Antibody design against a Micrococcales ABM domain-containing protein

A surface that mixes small hydrophobic side chains, charged groups and exposed backbone poses a chemical problem: a binder must cover the greasy parts without stranding polar groups away from water. Here that surface spanned helices, loops and a strand of an ABM domain-containing protein from Micrococcales, and the binder was an antibody Fv. All structures and outcomes below were computed, and none was measured in an assay.

Target sequence: MPQPDVTVVRVVPQPGRTEAVLAVMREVVPIIHEEDGNLLYTVNVEANGDIWFVEKWASREHADRHGRESSVIPILVERTTHLMQGPPEIHSLVPVPIGGAKGAL

Starting Fv: VH: EVQLQQSGAELVKPGASVKLSCTASGFTYRYEFTHWVKQRPEQGLEWIGRIFPERGLTKYDPKFQGKATITADTSSNSAYLQLSSLTSEDTAVYYCSRSEWTPILAYWGQGTLVTVSA VL: DIQMTQSPSSLSASLGGKVTITCKASQDIERNLAWYQHKPGKGPRLLIHYASNLQPGIPSRFSGSGSGRDYSFSISNLEPEDIATYYCLQTLSLLTFGGGTKLEIK

Structure prediction before any mutation:
Amino acid sequence: MPQPDVTVVRVVPQPGRTEAVLAVMREVVPIIHEEDGNLLYTVNVEANGDIWFVEKWASREHADRHGRESSVIPILVERTTHLMQGPPEIHSLVPVPIGGAKGAL
Amino acid sequence: EVQLQQSGAELVKPGASVKLSCTASGFTYRYEFTHWVKQRPEQGLEWIGRIFPERGLTKYDPKFQGKATITADTSSNSAYLQLSSLTSEDTAVYYCSRSEWTPILAYWGQGTLVTVSA
Amino acid sequence: DIQMTQSPSSLSASLGGKVTITCKASQDIERNLAWYQHKPGKGPRLLIHYASNLQPGIPSRFSGSGSGRDYSFSISNLEPEDIATYYCLQTLSLLTFGGGTKLEIK
Repeated sequence: MPQPDVTVVRVVPQPGRTEAVLAVMREVVPIIHEEDGNLLYTVNVEANGDIWFVEKWASREHADRHGRESSVIPILVERTTHLMQGPPEIHSLVPVPIGGAKGAL
Repeated sequence: EVQLQQSGAELVKPGASVKLSCTASGFTYRYEFTHWVKQRPEQGLEWIGRIFPERGLTKYDPKFQGKATITADTSSNSAYLQLSSLTSEDTAVYYCSRSEWTPILAYWGQGTLVTVSA
Repeated sequence: DIQMTQSPSSLSASLGGKVTITCKASQDIERNLAWYQHKPGKGPRLLIHYASNLQPGIPSRFSGSGSGRDYSFSISNLEPEDIATYYCLQTLSLLTFGGGTKLEIK
């Protein structure tokens, strides 16, 4: 039985560009939610304007297929590359549920 | 740190084609672009185009559409520039560069001299 | 298609002096502009990105400023190692280099 994937991504928008990135994400995130194996895809803004994505996929294979095949990736390449200060910080994680529902994503 | 190694110098005849390579070593990101830049003798730098290797997505300066074809091989961490229908205007040093998601061209290869000679 | 006009095409300046190079874009490029140093036989060296952000390891005597269509790059306290050709690069849509500025130190 494949293990769920939890992926955390941090992006650092250029100064004053957080809302521009969010505008793009508002368009693409609903599409991501319909992708096979997406269990969670959330957008979170840090006080300094950095954006954190907390994602859960049914398996690592589903997360990898998102990167390889998703219709949103070309949109993100076209519309966000000039809005960022640097690379996304990407962490692919193996969940370790502790306790009941409160210890699981 | 990323290091970029480009293929060796080329001496080619007009009308031929040439394919240049750029291989990265060291740490690389999943979401990287490879760019190609041309410098003719006593001329400035010209951006040719880029590739997003994960999806094979390319963009070119209009001046190089039909002249340049950029490809990549993610398994070998390599990118390629093919130049077709060579003329004396194609005699130049060609650089590869890597950027992450943003087009910050921080890492550069050593350059490859292409000489087109009758 | 975004055009970049870089001025001047060449400069001559004294050690310890200051020089300023400008780039003007054909449209608002939203501070998506970088500055590069290029010496013969080597790949270009990134100095500044996003108009004013100094790259790690680049001395603070290099600086950049500007917004919209108009951008400036300055080197203060000129040193012999600063002999090079300098380029701006717009990164908003496609990438376009300015024509370059050849700096000589007399």

Numbering runs sequentially along each chain and follows no antibody scheme. Antibody residues are marked heavy or light, and unmarked residues belong to the target. Each round was compared with the baseline, the best design up to that point.

Round 1 tried heavy T102W in CDR-H3, where threonine lay against the target loop at Met84, Gln85 and Gly86. The mutation was predicted to diminish binding and was dropped. The variant could not be placed reliably, perhaps because an indole was too bulky so close to the loop.

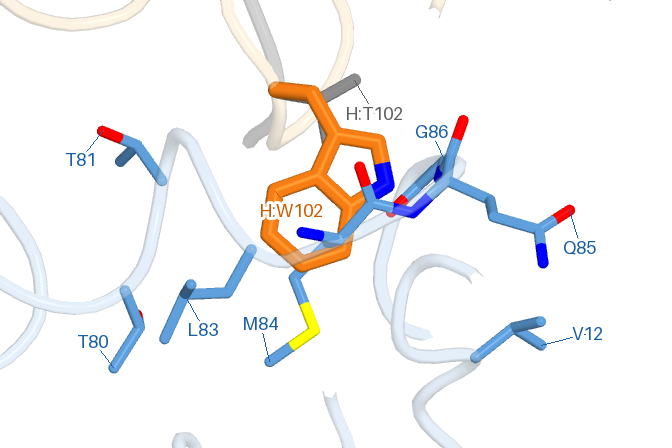
Heavy T102W laid onto the earlier pose near Met84, Gln85 and Gly86, with the old side chain gray, the new one orange and target residues blue. Only one of the repeated predictions is pictured each time, with dashes for its possible hydrogen bonds; the text follows the consensus of the predictions, so the two can differ.

In round 2, heavy F33Y added a hydroxyl to a CDR-H1 ring that rested on Val77 and Thr81. Predicted binding diminished, so phenylalanine stayed. The position of this variant was also uncertain, but a hydroxyl may have fitted poorly against a largely nonpolar stretch of helix.

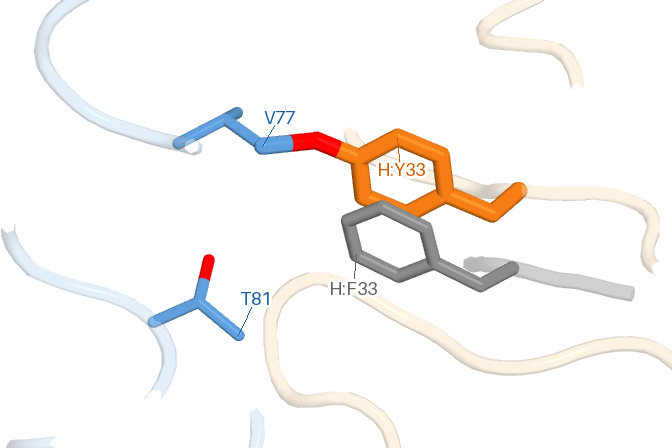
Heavy F33Y beside Val77 and Thr81.

Round 3 combined heavy R55H, E100P and T102V. In CDR-H2, heavy Arg55 had hydrogen-bonded to the backbone of Arg68 and Ser70 and contacted Arg68, Glu69, Ile73 and Pro74. Heavy Glu100 had touched Pro87, and heavy Thr102 the loop from Met84 to Gly86. Together the mutations were predicted to boost binding greatly, and all entered the baseline.

Histidine kept the Arg68 backbone bond and the contacts with Glu69, Ile73 and Pro74. Proline remained against Pro87, while valine met Thr81, Met84, Gly86 and Pro87. Less polar side chains plausibly suited this loop, and proline may have stiffened CDR-H3, but no single mutation could be credited.

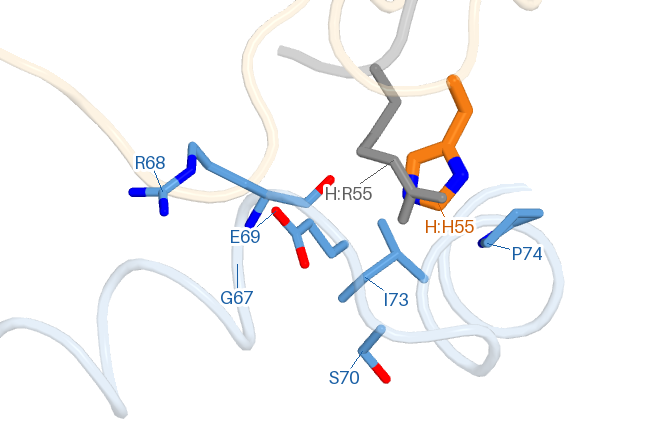
Heavy R55H among Arg68, Glu69, Ser70, Ile73 and Pro74.

Heavy I104Y, in round 4, replaced a CDR-H3 isoleucine that leaned on Pro87. It boosted predicted binding and was kept. The tyrosine only grazed Gln85, Gly86 and Pro87. Elsewhere, light His49 gained a hydrogen bond to the Gln85 backbone, heavy Phe33 regained Thr81 and heavy Phe52 regained Val77, both lost in round 3, while heavy Val102 left Thr81 and Met84. The benefit may have come from reseating the surrounding loops.

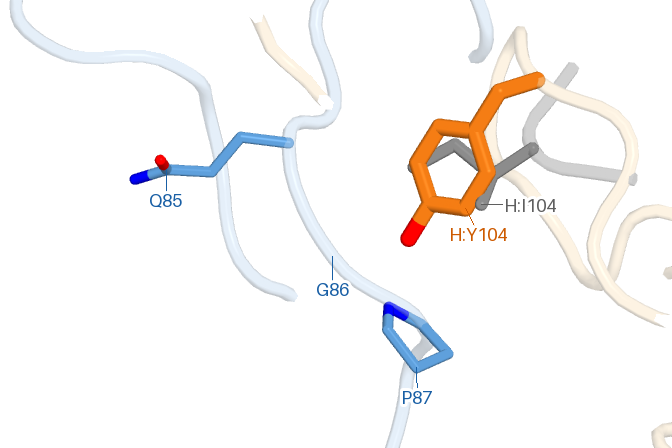
Heavy I104Y near Gln85, Gly86 and Pro87, with the old binder laid onto the new pose.

Round 5 brought heavy Y31E, heavy W101L and light N53F. Heavy Tyr31 had covered Ile73, Val77 and Ile90. Heavy Trp101 had spanned Val11, Leu76, Thr81, Met84 and Pro88 and hydrogen-bonded to Thr80, and light Asn53 had hydrogen-bonded to Gln85. The set was predicted to diminish binding sharply and was discarded.

Glutamate merely brushed Gly67, leucine reached only Pro88, and phenylalanine lay against Pro15 and Gln85. The bond from light His49 to Gln85 also disappeared. Lost hydrophobic cover and lost hydrogen bonds probably both contributed, in unknown shares.

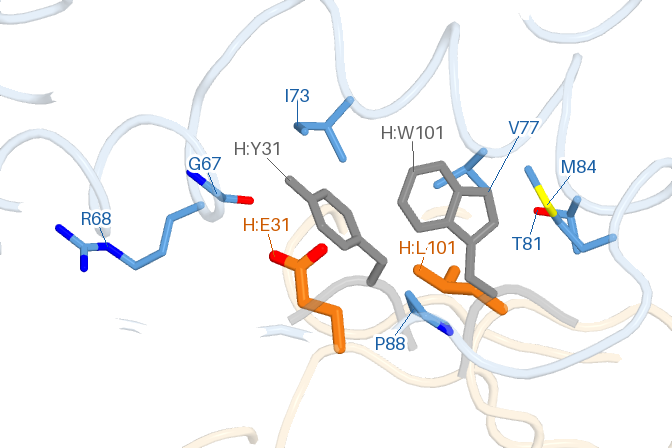
Heavy W101L and Y31E with Gly67, Ile73, Val77, Thr81, Met84 and Pro88.

Round 6 joined heavy R30I, heavy L57K and light Y50H. The original residues had touched, respectively, Ile90, Pro74, and the pair Gln14 and Pro15. Modelled binding diminished, and none was adopted. Isoleucine shifted to Gly67, lysine hardly reached Pro74, and histidine kept Gln14 but lost Pro15. Weaker cover of the two prolines was a plausible cause, though the mutations were not separated here.

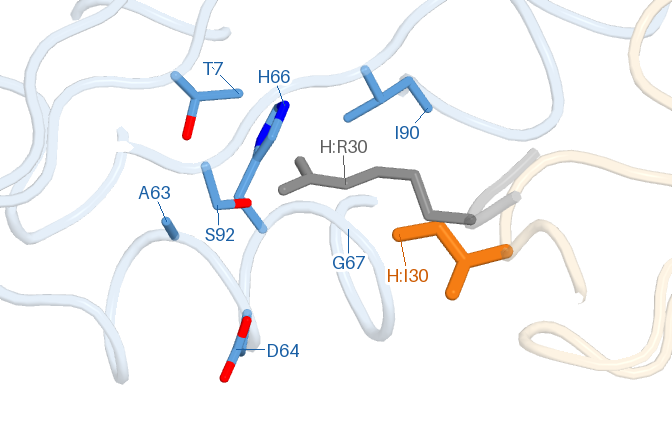
Heavy R30I near Asp64, Gly67 and Ile90.

Round 7 made heavy F33L, at the ring contacting Val77 and Thr81. Predicted binding was essentially unchanged, and the baseline stood. Leucine retained only Val77. Taken with round 2, this suggested that nonpolar character mattered more here than aromaticity.

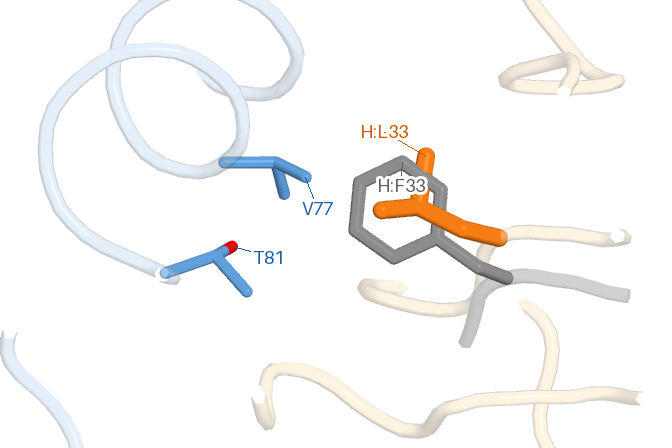
Heavy F33L beside Val77 and Thr81.

In round 8, heavy R30I alone replaced the CDR-H1 arginine lying against Ile90. It made little difference to computed binding and was not kept. Isoleucine just skimmed Ile90, so that contact seemed dispensable. The loss in round 6 therefore more likely involved heavy L57K, light Y50H or the combination.

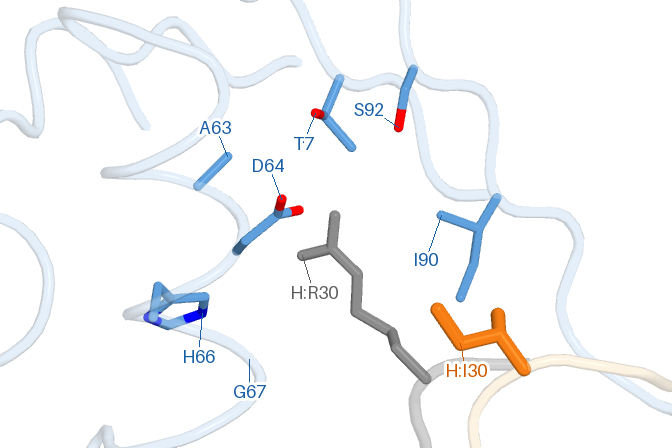
Heavy R30I with Ala63, Asp64, Gly67 and Ile90.

Heavy L57I, in round 9, swapped the CDR-H2 leucine on Pro74 for its isomer. Binding was predicted to hold steady, and leucine remained. Isoleucine made the same contact, so either branching pattern appeared to serve.

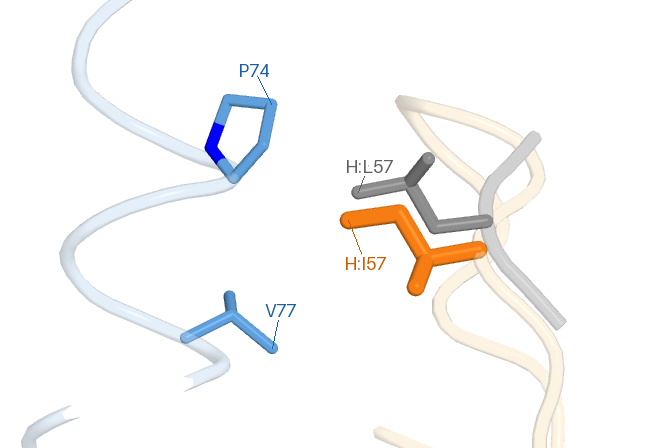
Heavy L57I next to Pro74 and Val77.

Round 10 tested heavy H55S. The histidine had bonded to the Arg68 backbone and touched Arg68, Glu69, Ile73 and Pro74. Predicted binding scarcely moved, leaving the baseline in place. Serine lost the bond and made only glancing contact with Gly67, Arg68 and Ile73, which suggested that the histidine's contacts contributed little overall.

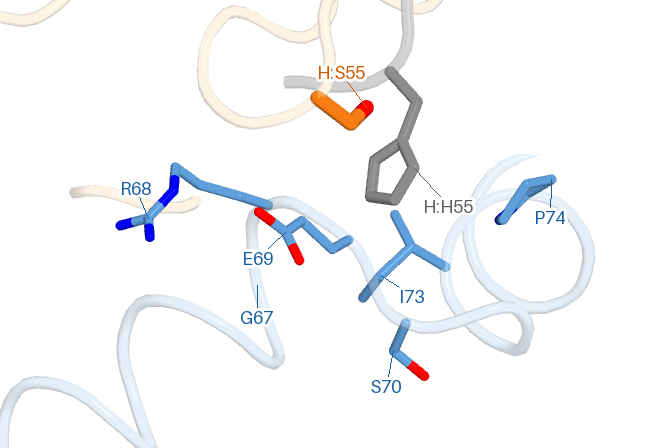
Heavy H55S near Gly67, Arg68, Glu69, Ile73 and Pro74.

Round 11 applied heavy W101S to the tryptophan that bonded to Thr80 and contacted Val11, Leu76, Thr81, Met84 and Pro88. This was predicted to diminish binding and was rejected. Serine, like leucine in round 5, touched only Pro88. The indole apparently offered both the breadth to cover this patch and an NH for Thr80.

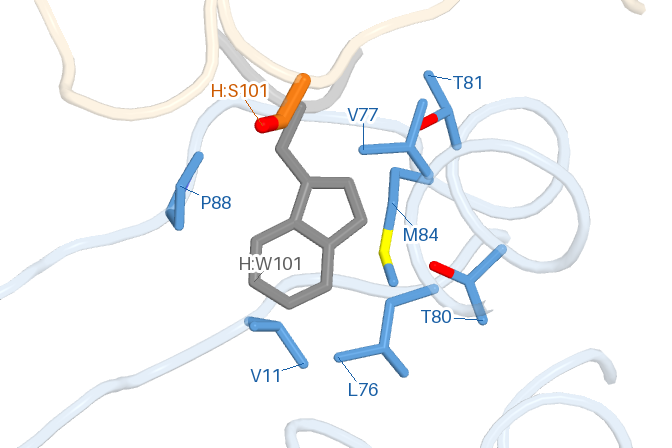
Heavy W101S amid Val11, Leu76, Thr80, Thr81, Met84 and Pro88.

In round 12, heavy F27Y altered a CDR-H1 residue with no lasting target contact. Modelled binding stayed level, and the mutation was set aside. Tyrosine did not engage the target either, which probably explained the indifference.

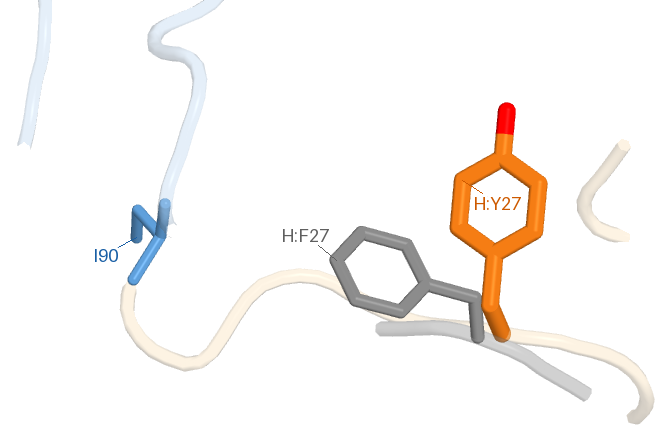
Heavy F27Y with Ile90.

Round 13 introduced light L95F in CDR-L3, where leucine made no persistent target contact. The mutation was predicted to boost binding and joined the baseline. Phenylalanine also stayed clear of the target. However, heavy Arg30 gained a salt bridge with Asp64, light Asn32 bonded to the His82 backbone, and light Leu92 met His82. Meanwhile, light His49 and light Asn53 lost their bonds to Gln85, and heavy Tyr31 left Ile73. The ring may have repositioned the loops from within the Fv, though the contacts did not establish this.

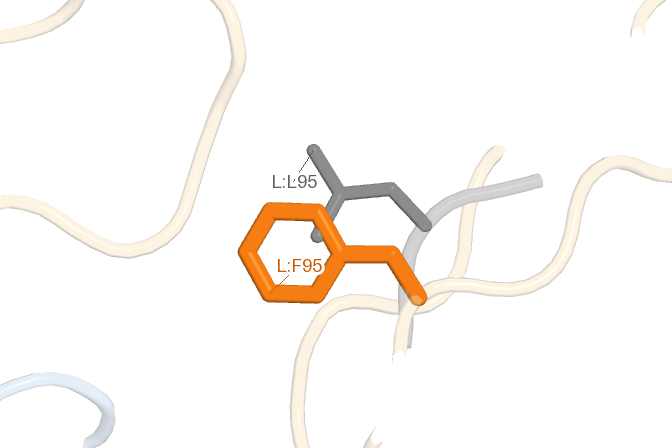
Light L95F, with no target residue close enough to be drawn.

Round 14 grouped heavy E54L, heavy A106G and light Q55E. Heavy Glu54 had faintly touched Gly67 and Arg68, and the other two had no stable target contact. Predicted binding remained about the same, so none was carried forward. Leucine settled against Arg68 while the others stayed unengaged, consistent with peripheral positions, although offsetting effects were possible.

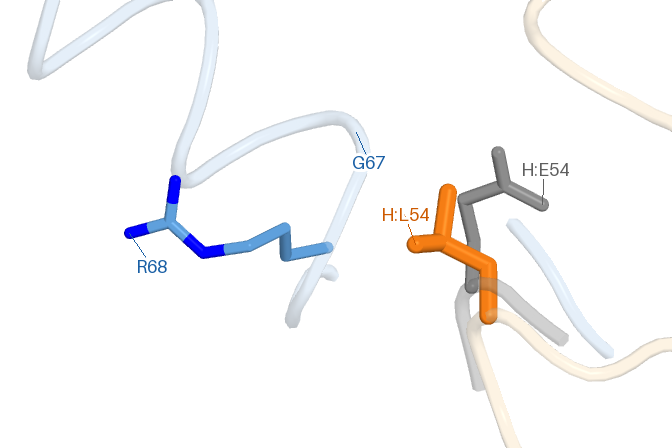
Heavy E54L beside Gly67 and Arg68.

Round 15 made light N32K in CDR-L1, where asparagine lay against His82 and hydrogen-bonded to both its backbone and Gln14. Predicted binding diminished steeply, and asparagine was retained. Lysine kept only the backbone bond. Despite some new heavy-chain contacts, the salt bridge from heavy Lys59 to Glu78 and the bond from heavy Trp101 to Thr81 were lost. A long, charged side chain probably could not replace the compact amide without shifting the interface.

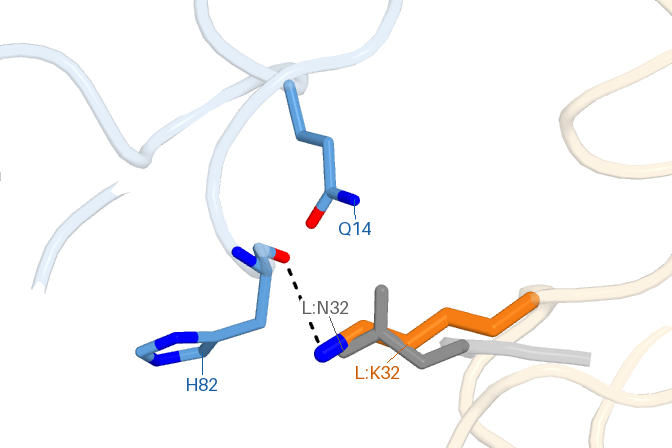
Light N32K with Gln14 and His82.

The best design came from round 13 and carried heavy R55H, E100P, T102V and I104Y with light L95F. It was predicted to bind far better than the starting Fv, with a confidently modelled interface.

Final Fv: VH: EVQLQQSGAELVKPGASVKLSCTASGFTYRYEFTHWVKQRPEQGLEWIGRIFPEHGLTKYDPKFQGKATITADTSSNSAYLQLSSLTSEDTAVYYCSRSPWVPYLAYWGQGTLVTVSA VL: DIQMTQSPSSLSASLGGKVTITCKASQDIERNLAWYQHKPGKGPRLLIHYASNLQPGIPSRFSGSGSGRDYSFSISNLEPEDIATYYCLQTLSLFTFGGGTKLEIK

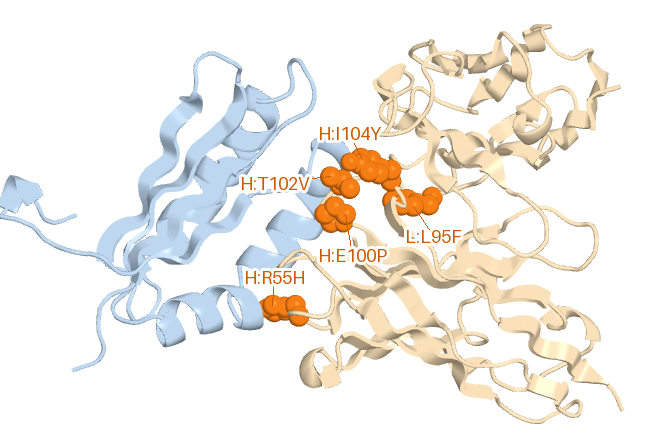
The whole final complex, with the target pale blue, the binder pale orange and side chains that differ from the start as orange spheres.

Overall, the predictions favored a hydrophobic center with well-fitted polar contacts around it. Heavy Trp101 covered Leu76, Val77, Thr81 and Pro88 and bonded to Thr80 and Thr81. Phenylalanine or leucine suited heavy position 33 over Val77, and leucine or isoleucine suited heavy 57 over Pro74. Compact, nonpolar heavy Pro100 and Val102 faced the Gly86 and Pro87 loop, though they were only introduced as part of a group. Light Asn32 linked Gln14 and His82, and salt bridges joined heavy Arg30 to Asp64, heavy Lys59 to Glu78 and light Glu30 to Arg17. Aromatics at heavy 104 and light 95 seemed to help indirectly.

The predictions disfavored shrinking heavy Trp101, or placing tryptophan at heavy 102, tyrosine at heavy 33 or lysine at light 32. More tentatively, since the evidence came from combined mutations, they argued against charges at heavy 31 and 57 and against replacing light Tyr50 or light Asn53.